A helical minibinder for a Rhodobacterales colicin transporter

A lone histidine, the only aromatic residue in the target sequence, stands at one edge of the binding site. The target is a colicin transporter from Rhodobacterales, possibly a single domain of it, and the site draws on helices near both ends of its chain. The binder is a two-helix design of 63 residues.

Target sequence: MQDIAALEGRITAALERISKGVDRLAATPRPMPPVPSPPTSAPAAPAGDAALRAQLEEERALVTQLQARLRSLKDREPKGDLTEKIEKLTQQLDVQGLELQRMRRTNSTLRDQLASLRQAQMSGVIDPQLINKSLVAELDALRALRLTEVAEMDEILAALEPHLTPTPN

Starting binder: SPSSSESEEERRRERRRERKEMLELALKAAEIVAEALERGDDSPELERLARRVLERVQRFLAV

All structures and outcomes here are computed predictions, untested by experiment. Each trial changes the running best, initially the starting binder, and is compared with it. The changed residues always belong to the binder.

Trial 1. The outcome of Leu37→Val is a predicted loss of binding. On the binder's first helix, Leu37 lies against target Ile18, Gly21 and Leu25 and makes a backbone hydrogen bond to target Arg24. Valine keeps only the glycine contact. Glycine leaves a hollow in a helix surface, and the shorter side chain probably cannot reach across it to the hydrophobic neighbours. Leucine stays.

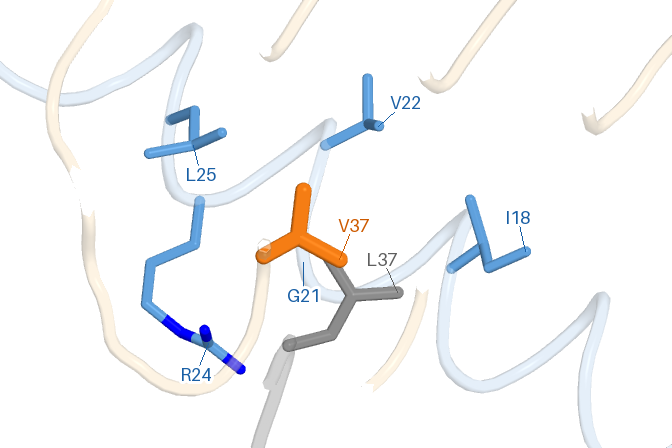
Leu37→Val beside target Ile18, Gly21, Arg24 and Leu25, with the old side chain gray, the new one orange and target residues blue. The close-ups each come from a single predicted structure, whose polar contacts are dashed; the description keeps to bonds found in a majority of the models.

Trial 2. In our computational screen, Leu27→Tyr/Phe60→Tyr is predicted to leave binding about the same. Tyr27, on the first helix, keeps the leucine's contacts with target Arg10 and Ile11 and adds Leu7. Tyr60, on the second, still rests on target Glu149 and Met153 and gains a hydrogen bond to the Glu149 backbone. Both sites appear to have room for tyrosine, but neither change is kept.

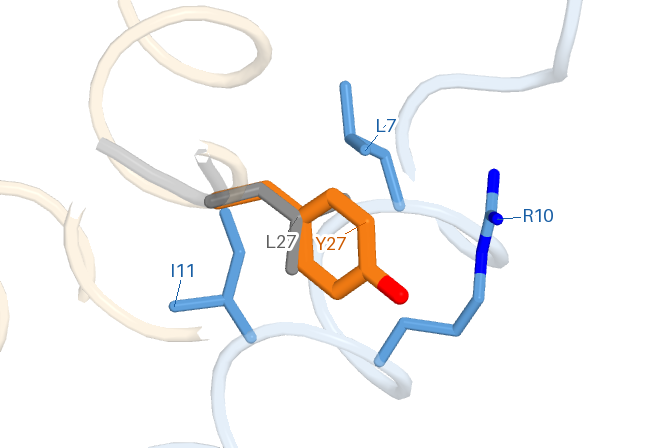
Leu27→Tyr with target Leu7, Arg10 and Ile11.

Trial 3. Arg16→Leu/Ala34→Gly/Glu38→Tyr/Phe60→Leu on the binder: predicted binding far below the running best. No reliable complex emerges, so the new contacts are unknown. Previously, Arg16 touches target Ile4, Ala34 and Glu38 meet target Arg17, and Phe60 covers target Glu149 and Met153. Losing the Glu38 salt bridge, shrinking the phenylalanine and loosening a helix with glycine could all contribute. The set is dropped.

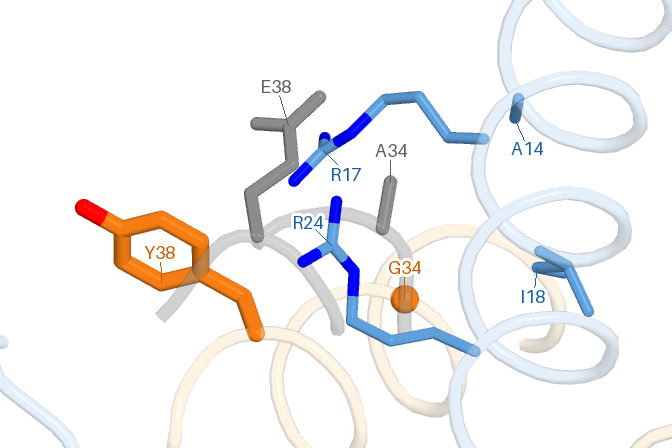
Ala34→Gly and Glu38→Tyr near target Ala14, Arg17, Ile18 and Arg24.

Trial 4. The outcome of Ser3→Phe/Arg11→Leu/Glu35→Asp/Val63→Gln is a predicted gain in binding. Arg11 has no lasting target contact, whereas Leu11 settles against target Glu138 and Leu139, and nearby binder residues now engage Leu135, Glu138 and Leu139. Asp35 forms a salt bridge with target Arg17, which the glutamate only grazes. In the terminal loops, Phe3 holds no contact and Gln63 brushes target Glu149. Extending the interface along the first helix plausibly helps, though no change is tested alone. All four enter the running best.

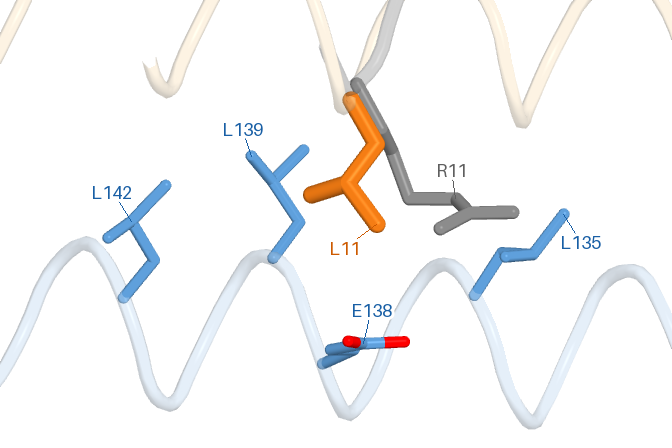
Arg11→Leu with target Leu135, Glu138, Leu139 and Leu142, the old binder laid onto the new pose.

Trial 5. In our computational screen, Arg15→Asn/Glu45→Gln is predicted to weaken binding. Arg15, on the first helix, pairs with target Glu138 and leans on Leu142; the short, neutral asparagine instead hydrogen-bonds to target Arg146. On the second helix, position 45 trades a faint contact with target His163 for one with Thr83. Binder contacts with target Leu135 and Leu139 also disappear, suggesting that the newly engaged region loosens. Neither change is kept.

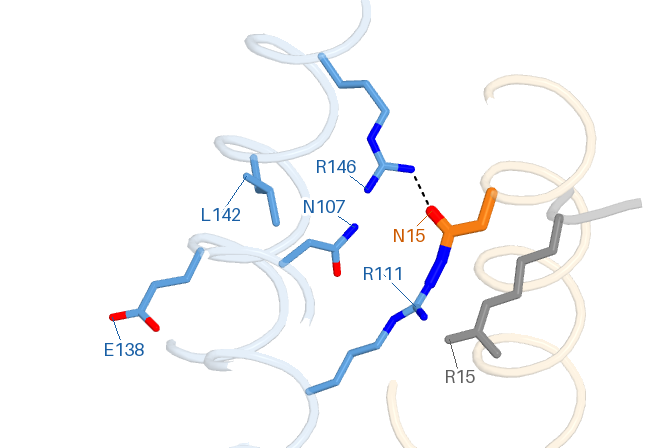
Arg15→Asn among target Glu138, Leu142 and Arg146.

Trial 6. Ala34→Trp on the binder: predicted binding sharply down against the running best. Ala34 sits on the first helix directly against target Arg17, and with tryptophan there the complex can no longer be placed with confidence. Because the change stands alone, the loss belongs to this position. The likely cause is that the helices approach too closely to admit an indole ring. Alanine stays.

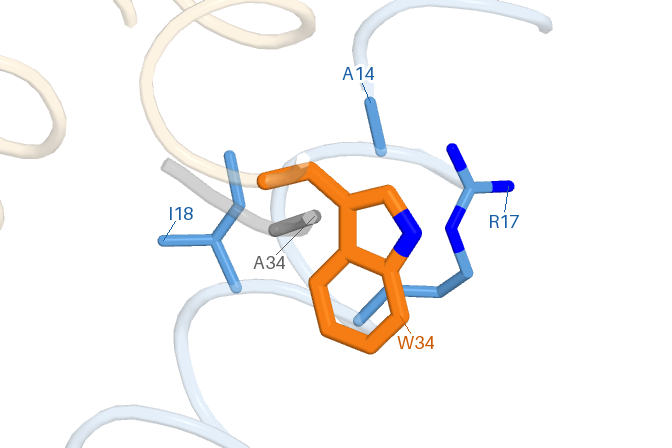
Ala34→Trp facing target Ala14, Arg17 and Ile18.

Trial 7. The outcome of Lys20→Arg is no real change in predicted binding. Lys20, on the first helix, donates a hydrogen bond to the backbone of target Gln2. Arginine keeps the charge but merely skims target Met1, Gln2, Ile4 and Leu7. That bond to the target's probably mobile terminus seems to be worth little. Lysine is retained.

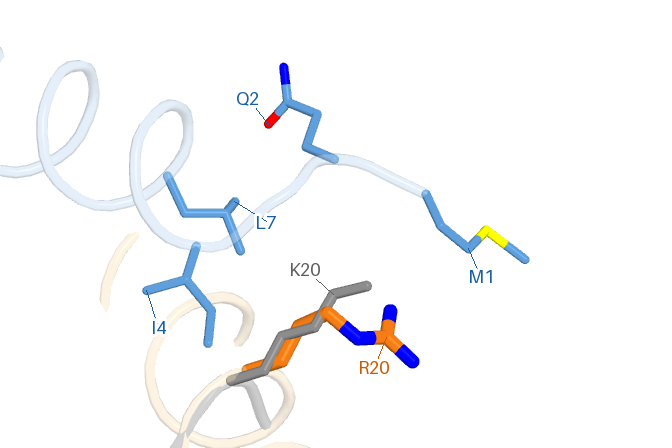
Lys20→Arg near target Met1, Gln2, Ile4 and Leu7.

Trial 8. In our computational screen, Leu37→Asp/Leu46→Met is predicted to weaken binding greatly. No dependable pose remains. Leu46, on the second helix, normally rests on target His163, and methionine is a fairly mild substitute. Aspartate, however, puts a short, charged group where Leu37 covers target Ile18, Gly21 and Leu25. Given the valine result, position 37 is the likelier cause, though the two changes are not separated. Both are discarded.

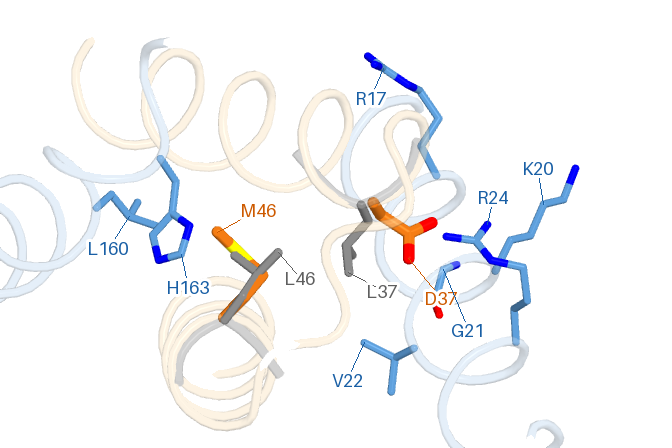
Leu37→Asp and Leu46→Met with target Gly21, Val22, Arg24, Leu160 and His163, the variant laid onto the earlier design's pose.

Trial 9. Glu18→Ser/Arg56→Ser on the binder: predicted binding up against the running best. Position 18, on the first helix, gives up a salt bridge with target Arg146 and now only grazes Leu142 and Arg146. On the second helix, Ser56 hydrogen-bonds to target Glu152, which the arginine scarcely reaches. Smaller side chains may let the helices seat more easily, but several packing contacts are lost elsewhere, and the contacts do not fully explain the gain. Both serines are carried forward.

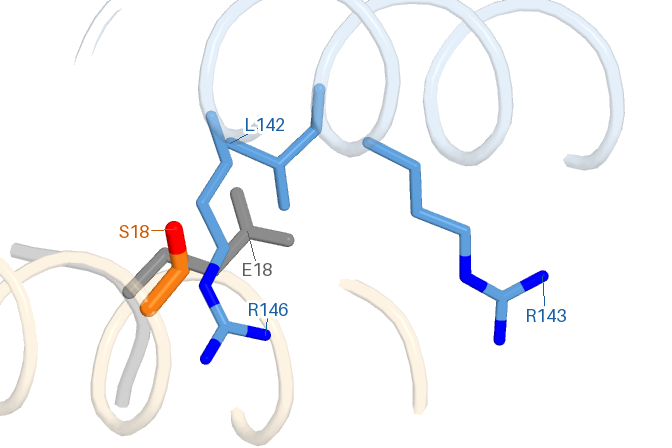
Glu18→Ser beside target Leu142, Arg143 and Arg146.

Trial 10. The outcome of Glu6→Met is a predicted gain in binding. Glu6, in the binder's opening loop, has no stable target contact, while Met6 makes a backbone hydrogen bond to target Asn132. Binder Phe3 now lies on target Val136 and Leu139, and binder Ser1 hydrogen-bonds to target Asp140, although a few neighbouring contacts lapse. The benefit therefore looks indirect: removing a charge may let the loop settle on this partly hydrophobic, partly acidic surface. Met6 joins the running best.

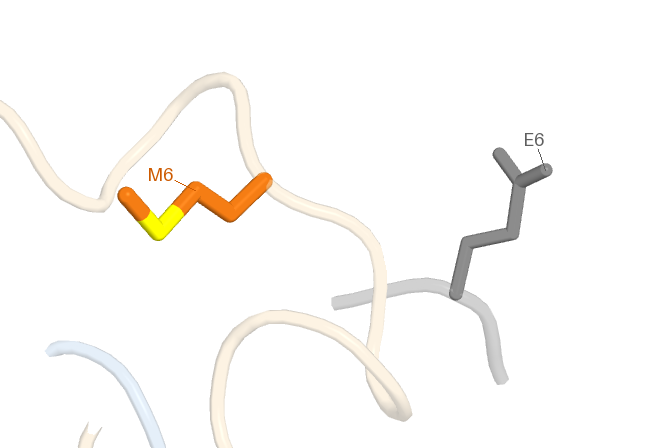
Glu6→Met, with the old binder laid onto the new pose and no target residue close enough to be drawn.

Trial 11. In our computational screen, Ala30→Ser/Val53→Thr is predicted to leave binding essentially unchanged. Like the alanine, Ser30 on the first helix lies just within reach of target Ala14 and Ile18, and it also brushes Leu15. On the second helix, Thr53 touches target Ile156 more lightly than valine does. Similar size probably explains why the added hydroxyls are tolerated. Neither is adopted.

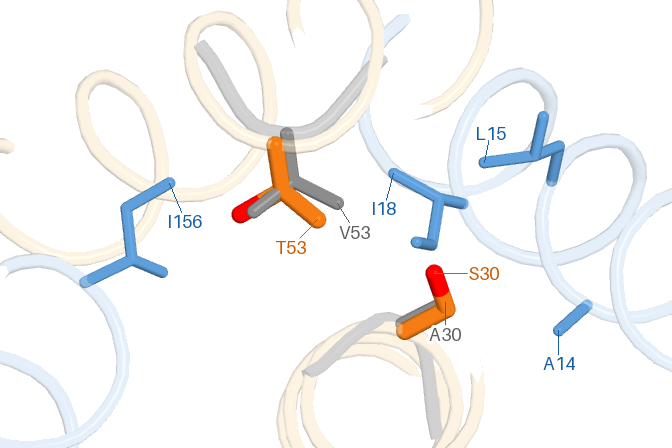
Ala30→Ser and Val53→Thr with target Ala14, Leu15, Ile18 and Ile156.

Trial 12. Arg59→Leu/Gln63→Ile on the binder: predicted binding far below the running best. At the binder's C-terminal end, Arg59 forms a salt bridge with target Glu152, and Gln63 by now hydrogen-bonds to target Glu149. Leu59 instead meets target Met103, Arg104 and Asn107, while Ile63 meets Asn107, Leu142 and Leu145. Binder Ser18 also loses the hydrogen bonds it has acquired with target Arg146. The new packing apparently cannot replace these polar pairings, and the changes are dropped.

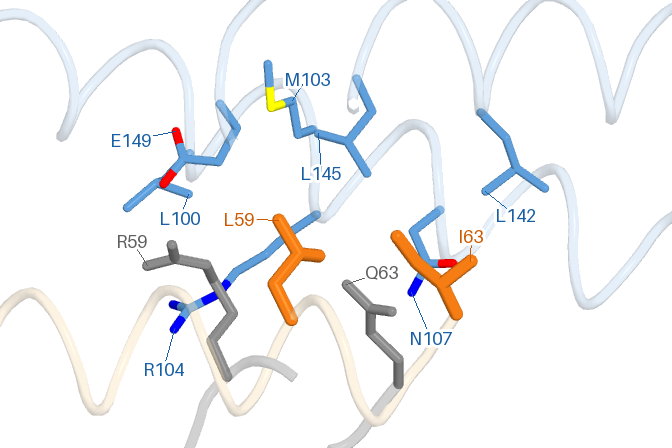
Arg59→Leu and Gln63→Ile among target Met103, Arg104, Asn107, Leu142, Leu145 and Glu149.

Trial 13. The outcome of Leu27→His/Phe60→Ala is a large predicted loss of binding. His27 reaches target Leu7, Arg10 and Ile11, much as tyrosine does. Ala60 loses the phenylalanine's hold on target Glu149 and Met153, the pose shifts, and the opening loop gives up contacts with target Leu139 and Asp140. Removing the ring at position 60 is the more probable cause, although a cost from the polar histidine cannot be excluded. The running best stands.

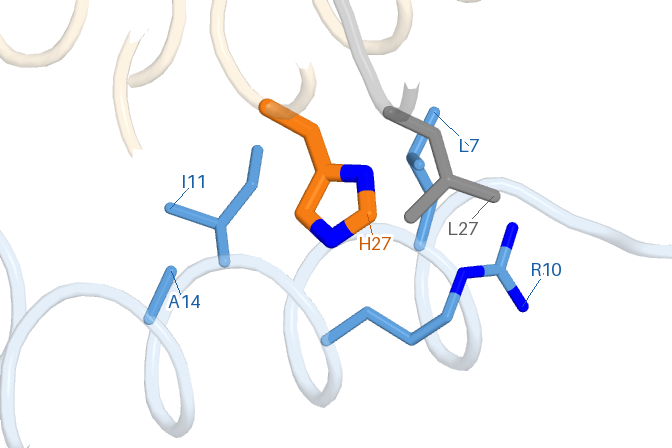
Leu27→His with target Leu7, Arg10, Ile11 and Ala14.

Trial 14. In our computational screen, Arg19→Pro/Ala29→Ser/Glu31→Ile/Asp35→His is predicted to weaken binding severely. The complex has no trustworthy pose. These first-helix changes remove the charged groups that pair Arg19 with target Glu8, Glu31 with target Arg10 and Asp35 with target Arg17. They also put a hydroxyl beside target Leu157 and a proline in mid-helix, where it cannot donate a backbone hydrogen bond. Any of these could matter, and none is kept.

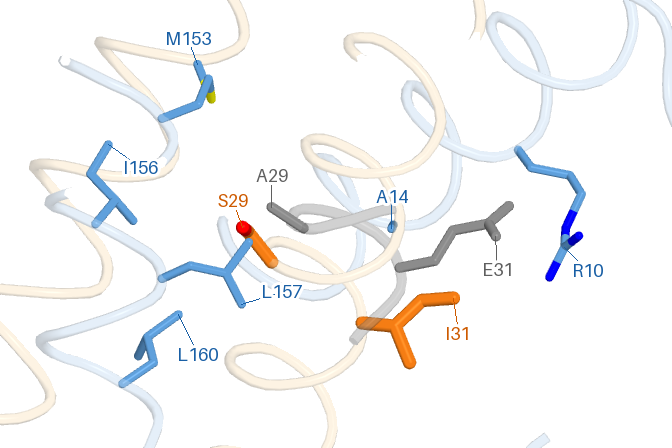
Ala29→Ser and Glu31→Ile near target Arg10, Ala14, Met153 and Leu157.

Trial 15. Arg15→Ala/Ser18→Asn/Ile32→Leu/Arg59→Asp on the binder: predicted binding sharply down against the running best. Ala15 loses target Glu138 and Leu139, and Asn18 touches target Arg146 without the serine's hydrogen bonds. Leu32 keeps target Leu164 but not Leu160. Asp59 reverses the charge that pairs with target Glu152, and that bridge disappears. The pose shifts, plausibly because several anchors fail together. The set is discarded.

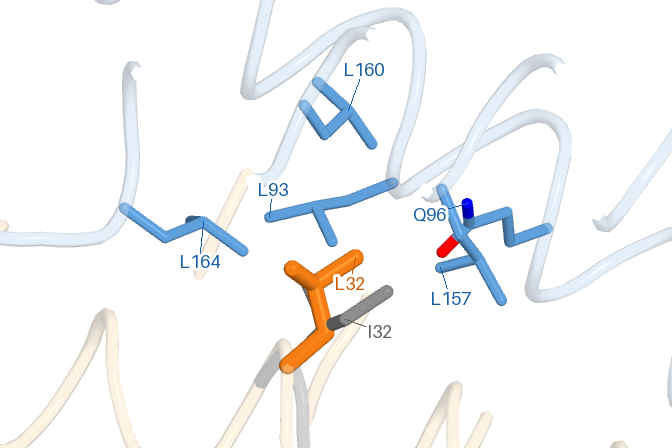
Ile32→Leu with target Leu157, Leu160 and Leu164, the old binder laid onto the new pose.

Trial 16. The outcome of Glu45→Asp/Gln58→Asn is no real change in predicted binding. Each change shortens a marginal second-helix side chain by one carbon. Asp45 gains a hydrogen bond to target His163, and Asn58 grazes target Leu15 as glutamine does. Elsewhere, binder Leu23 and Ala29 gain contacts while Phe60 loses its own, so the effects may cancel. The running best is unchanged.

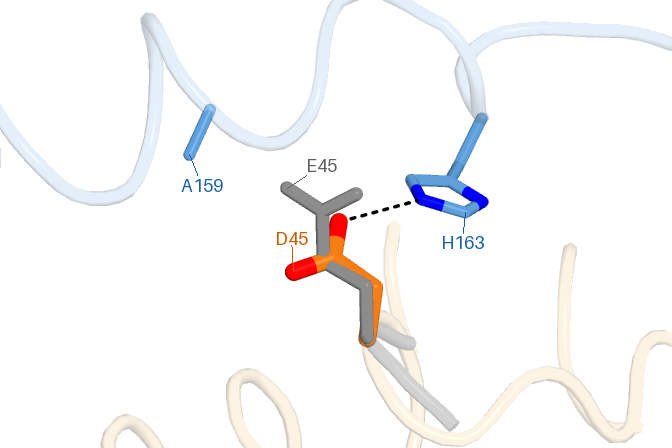
Glu45→Asp beside target Ala159 and His163.

Trial 17. In our computational screen, Ser18→Thr is predicted to weaken binding. Serine makes two hydrogen bonds with target Arg146, one involving the backbone, whereas threonine simply rests against it. Binder contacts with target Ile131, Leu135 and Leu139 are lost as well. The extra methyl group probably disturbs a close fit, consistent with the poorer showing of designs carrying the larger glutamate or asparagine here. Serine stays.

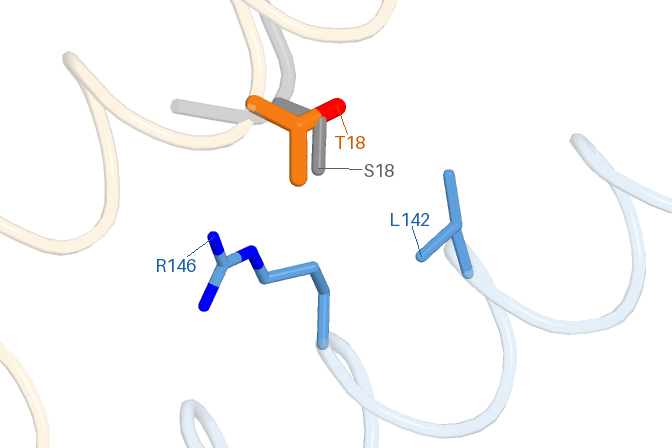
Ser18→Thr with target Leu142 and Arg146.

Trial 18. Phe3→Tyr/Glu8→Asn/Leu11→Tyr/Lys28→Leu on the binder: predicted binding far below the running best. Tyr3 loses the phenylalanine's seat on target Val136, Leu139, Asp140 and Arg143, and Asn8 leaves target Ile131 and Leu135. Tyr11 touches only target Leu142, where leucine spans Asn132, Leu135, Val136 and Leu139. Further along the first helix, Leu28 misses target Leu157, which the lysine reaches. The binder's N-terminal region seems to peel away, but no single change can be blamed. None is kept.

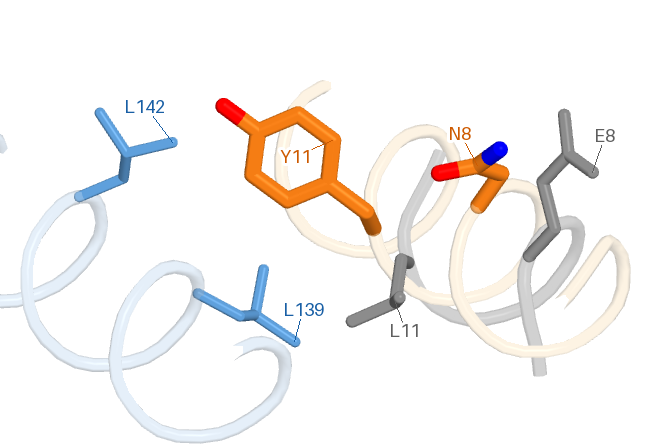
Glu8→Asn and Leu11→Tyr with target Leu139 and Leu142, the old binder laid onto the new pose.

The best design overall comes from trial 10 and carries Ser3→Phe/Glu6→Met/Arg11→Leu/Glu18→Ser/Glu35→Asp/Arg56→Ser/Val63→Gln. Its interface is modelled with confidence, and its predicted binding is far better than that of the starting binder.

Final binder: SPFSSMSEEELRRERRRSRKEMLELALKAAEIVADALERGDDSPELERLARRVLESVQRFLAQ

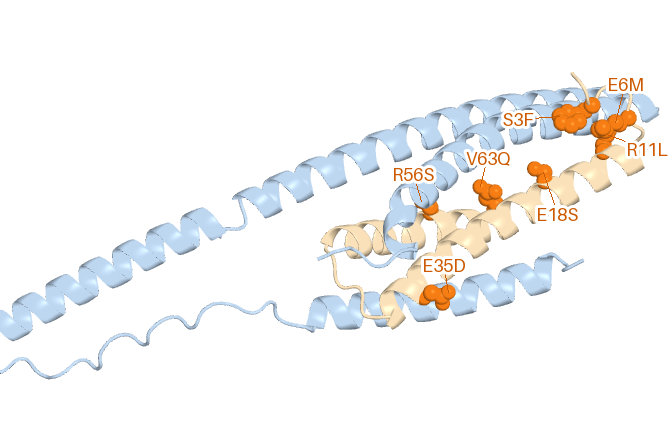
The whole final complex, with the target pale blue, the binder pale orange and the side chains that differ from the start as orange spheres.

The predictions favor a long hydrophobic face that extends to the binder's N-terminus. Binder Phe3 and Leu11 cover the patch around target Val136 and Leu139, helped by methionine in place of glutamate at position 6. Binder Leu37 spans target Ile18 and Gly21, and an aromatic residue at 60 suits target Glu149 and Met153. Binder Leu23, Val33, Leu49 and Leu54 supply further packing but are never varied.

Close approaches favor small side chains on the binder: alanine at 34 against target Arg17, and serine at 18 against target Arg146. The preferred designs also answer the target's charges, with binder Arg15, Arg19 and Arg59 facing target Glu138, Glu8 and Glu152, and binder Glu31, Asp35 and Glu38 facing target Arg10 and Arg17. Binder Ser56 and Gln63 add hydrogen bonds to the acidic patch. The evidence for these pairings comes from grouped changes.

The predictions most clearly disfavor tryptophan at binder position 34, valine at 37 and threonine at 18. With less certainty, they also argue against a charge at 37, a small residue at 60, proline within the first helix, and exchanging paired polar groups for hydrophobic ones.